An aspartate on a β-strand, just past a proline-bearing loop, offers a negative charge amid hydrophobic side chains and backbone groups. It belongs to the target, a YbaK/aminoacyl-tRNA synthetase-associated domain-containing protein from Lactobacillaceae, and the binder is a 90-residue helical miniprotein. All structures and binding effects here come from computation, not measurement.

Target sequence: MSLENVRSFFKQYQLENRIHVFDESTATVAEAAAVLEVKPEQIAKTLAFSLKERPIVIVTEGTAKISNPKYKAAFKQRAHMVKADELEDLIGHPLGGVCPFALKPAVDVYLDESLKKHDVIYPAAGTANAAVKLTVAELEKYAQPVAWVYVIKE

Starting binder: DFEELIRLIFQIKDEASLVALDRAVERVLASRREYRRLRRRSARRRRSDDDGARYYSPDYEERLYRIRRIILRELRERFGDARVLRALNQ

Predicted starting complex, target first:
């Protein structure tokens, strides 16, 4: 179970209590923001792309949108999103639960500079009704990104 | 082997050599992904091939991904995010 994998991931750091499971959906930024009673900008959304025949994830603030020119400049390839029906096999998480933790081994993580505007942010936690509360510093520590990128629209 | 690769990562001091090592590891991983893809398409994937299995086991691949993560962390720590991104996406 994807949620159980995220729980096990955070348990090794004694942070599993940061994971909250809800009766309501948190599958979208708007839903998560409503359930958590925070601004949509405090939701950390994780987008999955195919890069040179392997998956990557990019984490951005919730309201940010990918800039295709900036993405192409950074990765030297057009953005190609992972299809919803391939997410669990390639990334390790279902649609609505994608996060940068407990990923399949092949998946590289990138953090977008848009996240740096906030102290506390809320990524998903492996299912469409779970989220985890972290600081941006904790996100960087536990997601262990390949690099920070700036690939969102102004 | 595995420990030897880790020792080599910390002995290599220049960016180009670390990038070359990452590319070599990734070529092995890409070859394994292609091998599994061809086996999945072919009924012959049920035939035993112990030599192939030894070099492409899930444990071996997972160790290679860990090696890649160590290389990437060292590249980032030593040369910065922008340099790493540029070097890996040439």
């Amino acid at each position: 179970m994807s949620l159980e994998n995220v729980r096990s991931f955070f348990k090794q750091y004694q942070l599993e209590n940061r994971i909250h499971v809800f009766d309501e959906s948190t599958a979208t930024v708007a839903e998560a923001a409503a359930v958590l009673e925070v601004k949509p900008e405090q939701i950390a959304k994780t987008l999955a792309f195919s890069l040179k025949e392997r998956p990557i994830v990019i984490v951005t603030e919730g309201t940010a949108k990918i800039s295709n020119p900036k993405y192409k400049a950074a990765f030297k390839q057009r953005a190609h999103m992972v299809k919803a029906d391939e997410l669990e096999d390639l990334i390790g998480h279902p649609l609505g639960g994608v996060c940068p933790f407990a990923l399949k081994p092949a998946v590289d993580v990138y953090l977008d500079e848009s996240l740096k505007k906030h102290d506390v942010i809320y990524p998903a936690a492996g299912t469409a009704n779970a989220a985890v509360k972290l600081t941006v510093a904790e996100l960087e520590k536990y997601a262990q990104p390949v690099a920070w990128v700036y690939v969102i629209k102004e | 082997d595995f420990e030897e690769l880790i020792r080599l990562i910390f002995q290599i001091k220049d960016e180009a050599s670390l990038v070359a090592l990452d590319r070599a590891v990734e070529r092995v991983l890409a070859s394994r992904r292609e091998y599994r893809r061809l086996r999945r398409r072919s009924a012959r994937r049920r035939r035993s091939d112990d030599d192939g299995a030894r070099y492409y086991s899930p444990d071996y691949e997972e160790r290679l991904y860990r090696i890649r993560r160590i290389i990437l962390r060292e590249l980032r720590e030593r040369f910065g995010d922008a340099r790493v991104l540029r070097a890996l996406n040439q």

That aspartate, Asp108, forms salt bridges with Arg68 and Arg69 on the binder's fourth helix, while the fifth helix lies near target Ala74 and Phe75. Substitutions are always in the binder, and the starting design is the first lead.

## Round 1: positions 81 and 88

Asp81Arg replaces a residue resting on target Ala147 and Trp148, and Leu88Asp one that grazes target Lys52 and Val146. The variant behaves as a severely compromised binder in the prediction. No reliable pose emerges, so either new charge could be responsible.

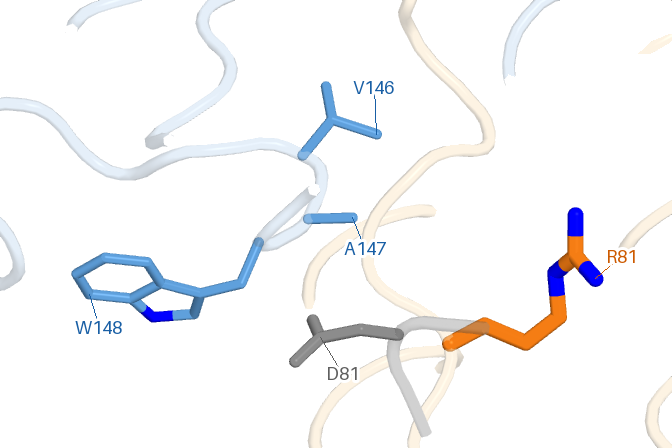
Asp81Arg overlaid on the lead's pose near target Val146, Ala147 and Trp148, with the old side chain gray, the new one orange and target residues blue. The close-ups each come from a single predicted structure, whose polar contacts are dashed; a bond that most other predictions lack is treated as absent in the text.

## Round 2: positions 26, 85 and 90

Glu26Phe and Gln90Glu alter residues that brush target Arg54 and Lys52, respectively. Leu85Phe enlarges one nestled against target Ala74, Phe75, Tyr110 and Val149. The variant shows reduced predicted binding, and its placement is uncertain. A rigid ring may fit that hydrophobic patch less well than leucine.

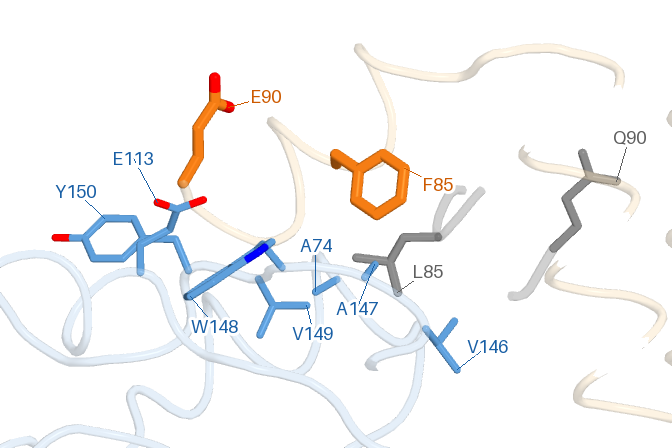
Leu85Phe and Gln90Glu overlaid on the lead's pose, with target Ala74, Val146 and Val149.

## Round 3: positions 69 and 76

Arg69Trp replaces an arginine that pairs with target Asp108 and hydrogen-bonds to the backbone of Pro105 and Val107. Arg76Gln replaces one paired with target Glu140. Predicted binding trails that of the current lead by far, with no dependable pose. Tryptophan cannot reproduce arginine's charge and spread of hydrogen-bond donors, a plausible cost, though position 76 also loses its charge.

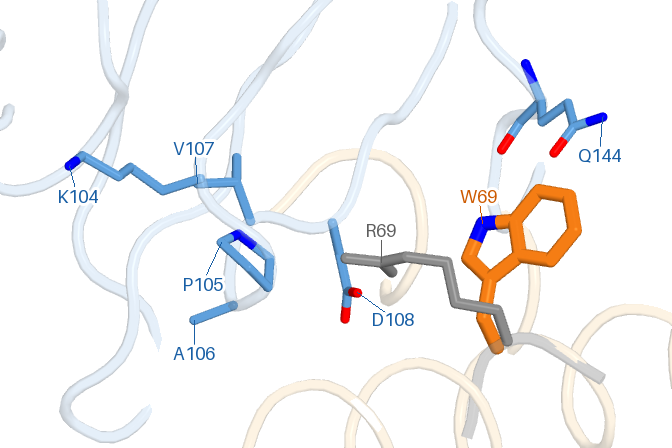
Arg69Trp overlaid on the lead's pose, with target Pro105, Val107 and Asp108.

## Round 4: positions 15, 62 and 76

Glu15Val changes a residue with no lasting target contact, Glu62Arg one at the edge of target Pro105, and Arg76Ala the partner of target Glu140. The prediction: a worse binder. Its position is unresolved. Alanine gives up the polar contact at 76, but the other substitutions may matter too.

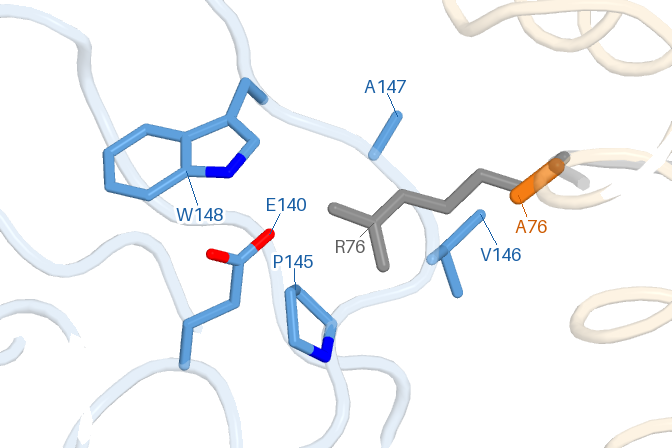
Arg76Ala overlaid on the lead's pose, with target Glu140, Val146 and Ala147.

## Round 5: positions 85 and 90

Leu85Phe again changes the leucine on the target's Phe75 patch, now with Gln90Trp at the terminal residue skimming target Lys52. The variant is modelled as a compromised binder, without a trustworthy pose. Both Phe85 variants lose, which suggests a poor fit for the ring, although both also alter position 90.

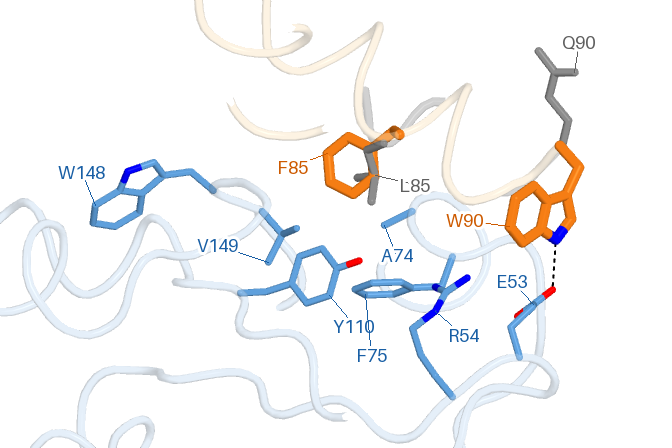
Leu85Phe and Gln90Trp, with target Arg54, Ala74, Phe75 and Tyr110.

## Round 6: positions 6, 33 and 76

Ile6Val trims a residue without steady target contact, Arg33Lys changes one lightly touching target Glu53 and Arg54, and Arg76Ala again removes the partner of Glu140. The variant shows greatly reduced computed binding and no clear pose. Since the earlier Ala76 variant loses less, the accompanying substitutions probably contribute.

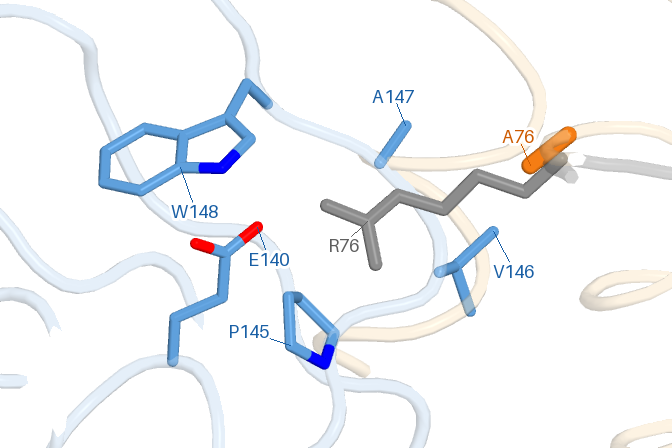
Arg76Ala overlaid on the lead's pose, near target Glu140, Pro145 and Trp148.

## Round 7: positions 22, 62 and 81

Asp22Tyr, Glu62Thr and Asp81Leu each remove an acid. Asp22 has no steady contact, Glu62 grazes target Pro105, and Asp81 lies on target Ala147 and Trp148. Predicted binding surpasses that of the current lead, and all three substitutions carry forward.

Thr62 now sits against Pro105, while Tyr22 only brushes Arg54 and Leu81 only skims Ala147 and Trp148. The pose shifts: binder Arg68, Arg73 and Arg76 gain hydrogen bonds to the backbone of target Ala106, Gln144 and Val146, respectively. Arg76 leaves Glu140, and Leu85 leaves Tyr110 and Val149. Uncharged side chains may suit these nonpolar surfaces better, but no single substitution can take the credit.

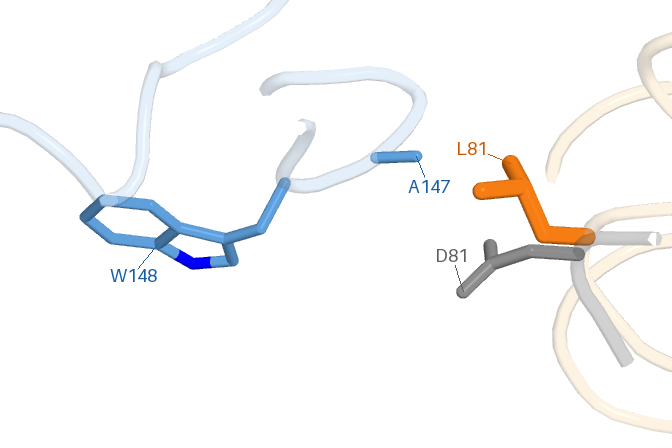
Asp81Leu beside target Ala147 and Trp148, with the old binder overlaid on the new pose.

## Round 8: positions 26 and 89

Glu26Leu changes a residue just reaching target Arg54. Asn89Arg replaces one that lies against target Lys76 and hydrogen-bonds with Lys52, Phe75 and Gln77, partly through backbone groups. The prediction: a much worse binder, with no settled pose. A long cation may be unwelcome between the target's lysines, and leucine offers Arg54 no opposite charge.

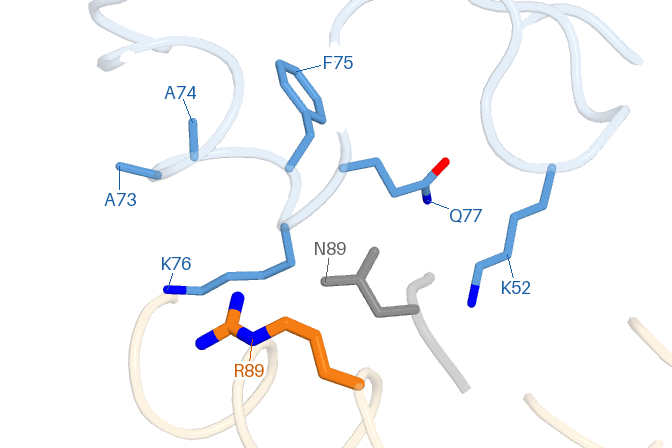
Asn89Arg overlaid on the lead's pose, with target Lys52, Phe75, Lys76 and Gln77.

## Round 9: positions 26 and 37

Glu26Gly removes the side chain near target Arg54, and Arg37His replaces a salt-bridge partner of target Glu53. The variant behaves as a badly compromised binder in the model and cannot be placed reliably. Glycine may loosen the binder's second helix, while the shorter, mostly neutral histidine is unlikely to preserve the salt bridge.

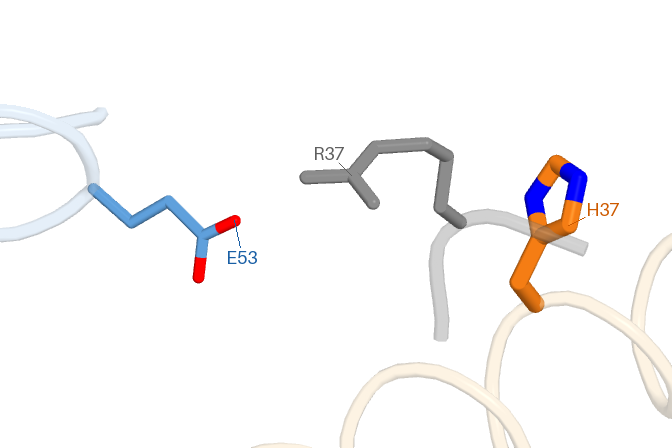
Arg37His beside target Glu53.

## Round 10: positions 85 and 88

Leu85Val shortens a residue resting on target Ala74 and Phe75. Leu88Asp replaces one that leans on target Arg54 and shares a backbone hydrogen bond with it. The variant shows sharply reduced predicted binding, with an uncertain pose. Both Asp88 variants fare very poorly, suggesting that nonpolar contact matters more here than a charge complementary to Arg54. Valine may also lack the reach needed at 85.

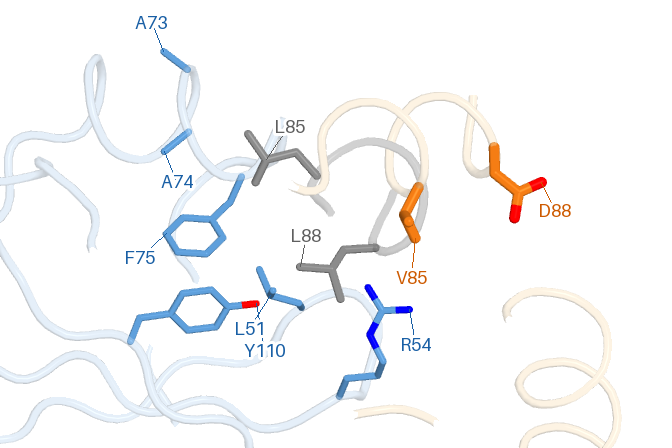
Leu85Val and Leu88Asp overlaid on the lead's pose, with target Leu51, Arg54, Ala74 and Phe75.

## Round 11: positions 22, 26 and 62

Tyr22Leu and Glu26Asp change residues at the fringe of target Arg54, and Thr62Glu restores the original acid where threonine meets target Pro105. Computed binding falls far behind that of the current lead, and no firm pose appears. A carboxylate may be a poor neighbor for the proline ring, though the three effects cannot be separated.

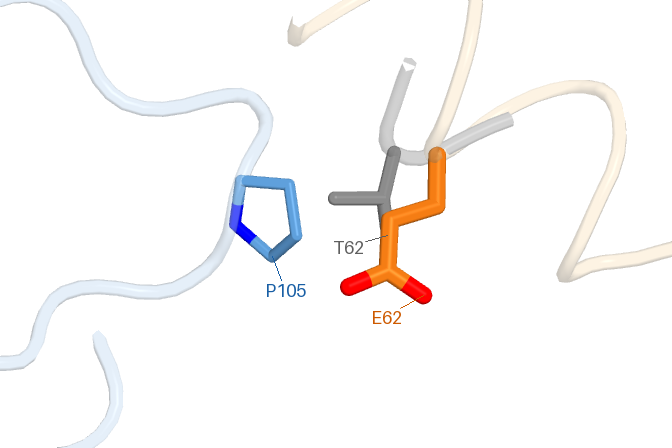
Thr62Glu beside target Pro105.

## Round 12: positions 26, 65 and 76

Glu26Asn neutralizes the acid near target Arg54, and Tyr65Asp replaces a ring covering target Pro105 and Ala106. Arg76Lys changes a residue that hydrogen-bonds to the backbone of target Val146 and rests on Ala147. The prediction: a far worse binder, its placement unclear. Trading a broad aromatic face for a small acid on a nonpolar loop is a likely contributor.

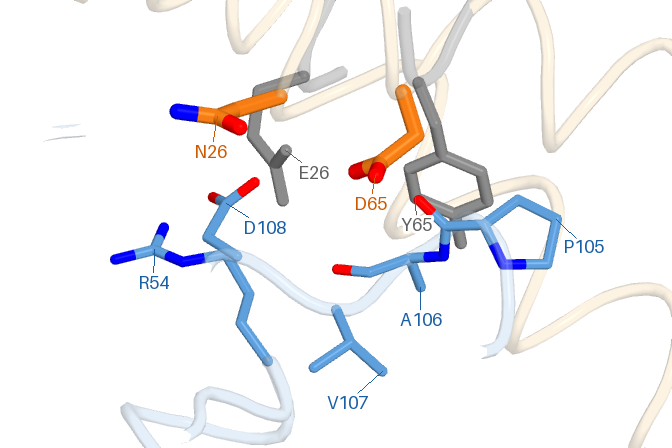
Tyr65Asp and Glu26Asn overlaid on the lead's pose, with target Arg54, Pro105 and Ala106.

## Round 13: positions 26 and 83

Glu26Asp shortens the acid that grazes target Arg54, and Arg83Ala changes a residue with no steady contact. The variant behaves as a greatly improved binder in the prediction and becomes the current lead.

Asp26 forms a salt bridge with Arg54, while Ala83 makes no lasting contact. Binder Arg33 pairs with target Glu53, Arg68 settles against Arg54, and Leu88 reaches target Leu51. Arg73 loses its hydrogen bond to Gln144, and Asn89 those to Lys52 and Gln77. The shorter acid may position its charge better, but Ala83 could help indirectly. Asp26 is also present in the losing variant of round 11, so any benefit seems to depend on its surroundings.

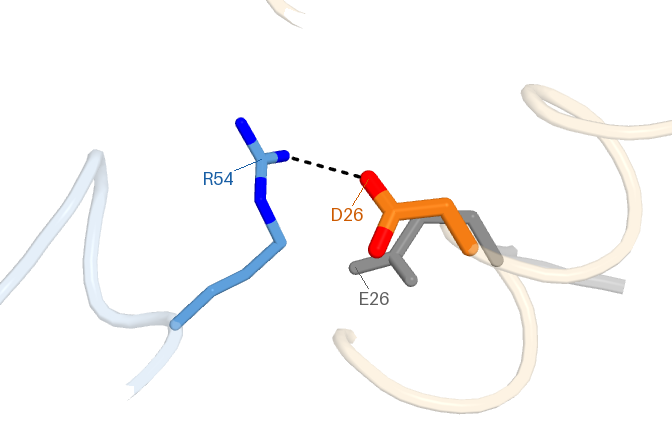
Glu26Asp beside target Arg54.

## Round 14: positions 72 and 73

Leu72Ile reshapes a residue lying on target Val146. Arg73Ile replaces one that rests on target Gln144 and hydrogen-bonds to the Pro145 backbone. The variant shows much weaker modelled binding and no credible pose. Isoleucine's side chain cannot donate that hydrogen bond, and adjacent β-branched residues may fit the helix poorly.

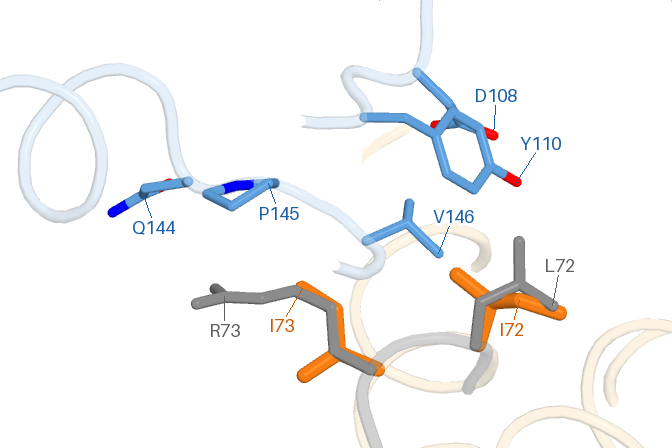
Leu72Ile and Arg73Ile, with target Gln144, Pro145 and Val146.

## Round 15: positions 76 and 86

Arg76Thr shortens a residue hydrogen-bonded to the backbone of target Val146, and Arg86Glu reverses a charge with no steady contact. Predicted binding exceeds that of the current lead, and both substitutions are kept.

Thr76 retains the Val146 hydrogen bond and rests on Ala147, while Glu86 has no lasting partner. Binder Arg69 trades its bond to the Pro105 backbone for bonds to those of Ala143 and Gln144, and Arg73 settles on Pro145. The Arg33–Glu53 salt bridge and Arg68's packing against Arg54 disappear. Position 76 evidently needs no positive charge in this pose. Compact threonine may suit it better than the glutamine, alanine or lysine of earlier variants, but none is tested alone, and Glu86 may contribute.

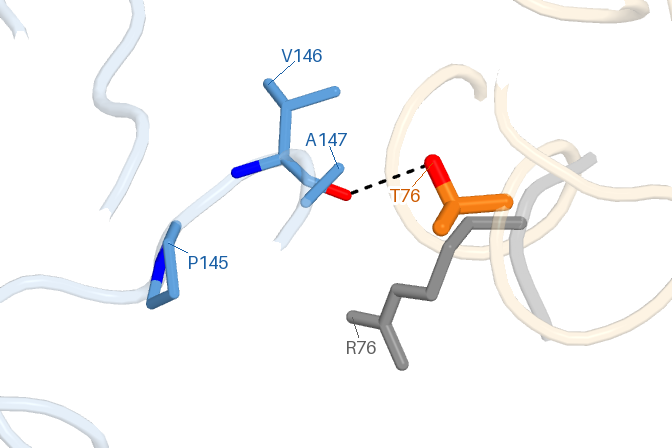
Arg76Thr, with target Pro145, Val146 and Ala147.

## What this target wants

The best design is the round 15 variant, predicted to bind far better than the start, with a confidently modelled interface. It carries Asp22Tyr, Glu26Asp, Glu62Thr, Arg76Thr, Asp81Leu, Arg83Ala and Arg86Glu.

Final binder: DFEELIRLIFQIKDEASLVALYRAVDRVLASRREYRRLRRRSARRRRSDDDGARYYSPDYETRLYRIRRIILRELTERFGLAAVLEALNQ

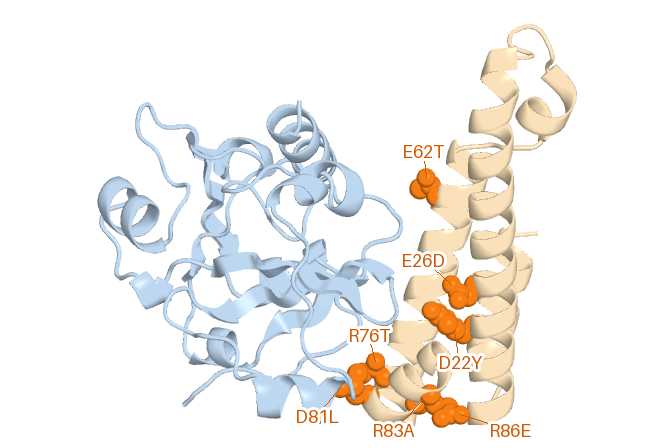
The whole final complex, with the target pale blue, the binder pale orange and side chains that differ from the start as orange spheres.

The predictions favor a fourth helix that combines charge pairing with backbone recognition. Binder Arg68 and Arg69 pair with target Asp108 and, along with Arg73 and Thr76, hydrogen-bond to backbone at target Ala106, Val107 and Ala143 through Val146. Uncharged Thr62 and aromatic Tyr65 cover target Pro105, and a short acid at binder position 26 meets target Arg54.

They also favor aliphatic side chains on the neighboring surface: binder Leu72 and Val84 on target Val146, Leu81 on Ala74, Leu85 on Phe75 and Lys76, and Leu88 on Leu51 and Arg54.

They disfavor acids at binder positions 62, 65 and 88, phenylalanine or valine at 85, arginine at 89, and hydrophobic replacements for Arg69 or Arg73. Every round changes several residues, so these preferences remain inferences from combinations.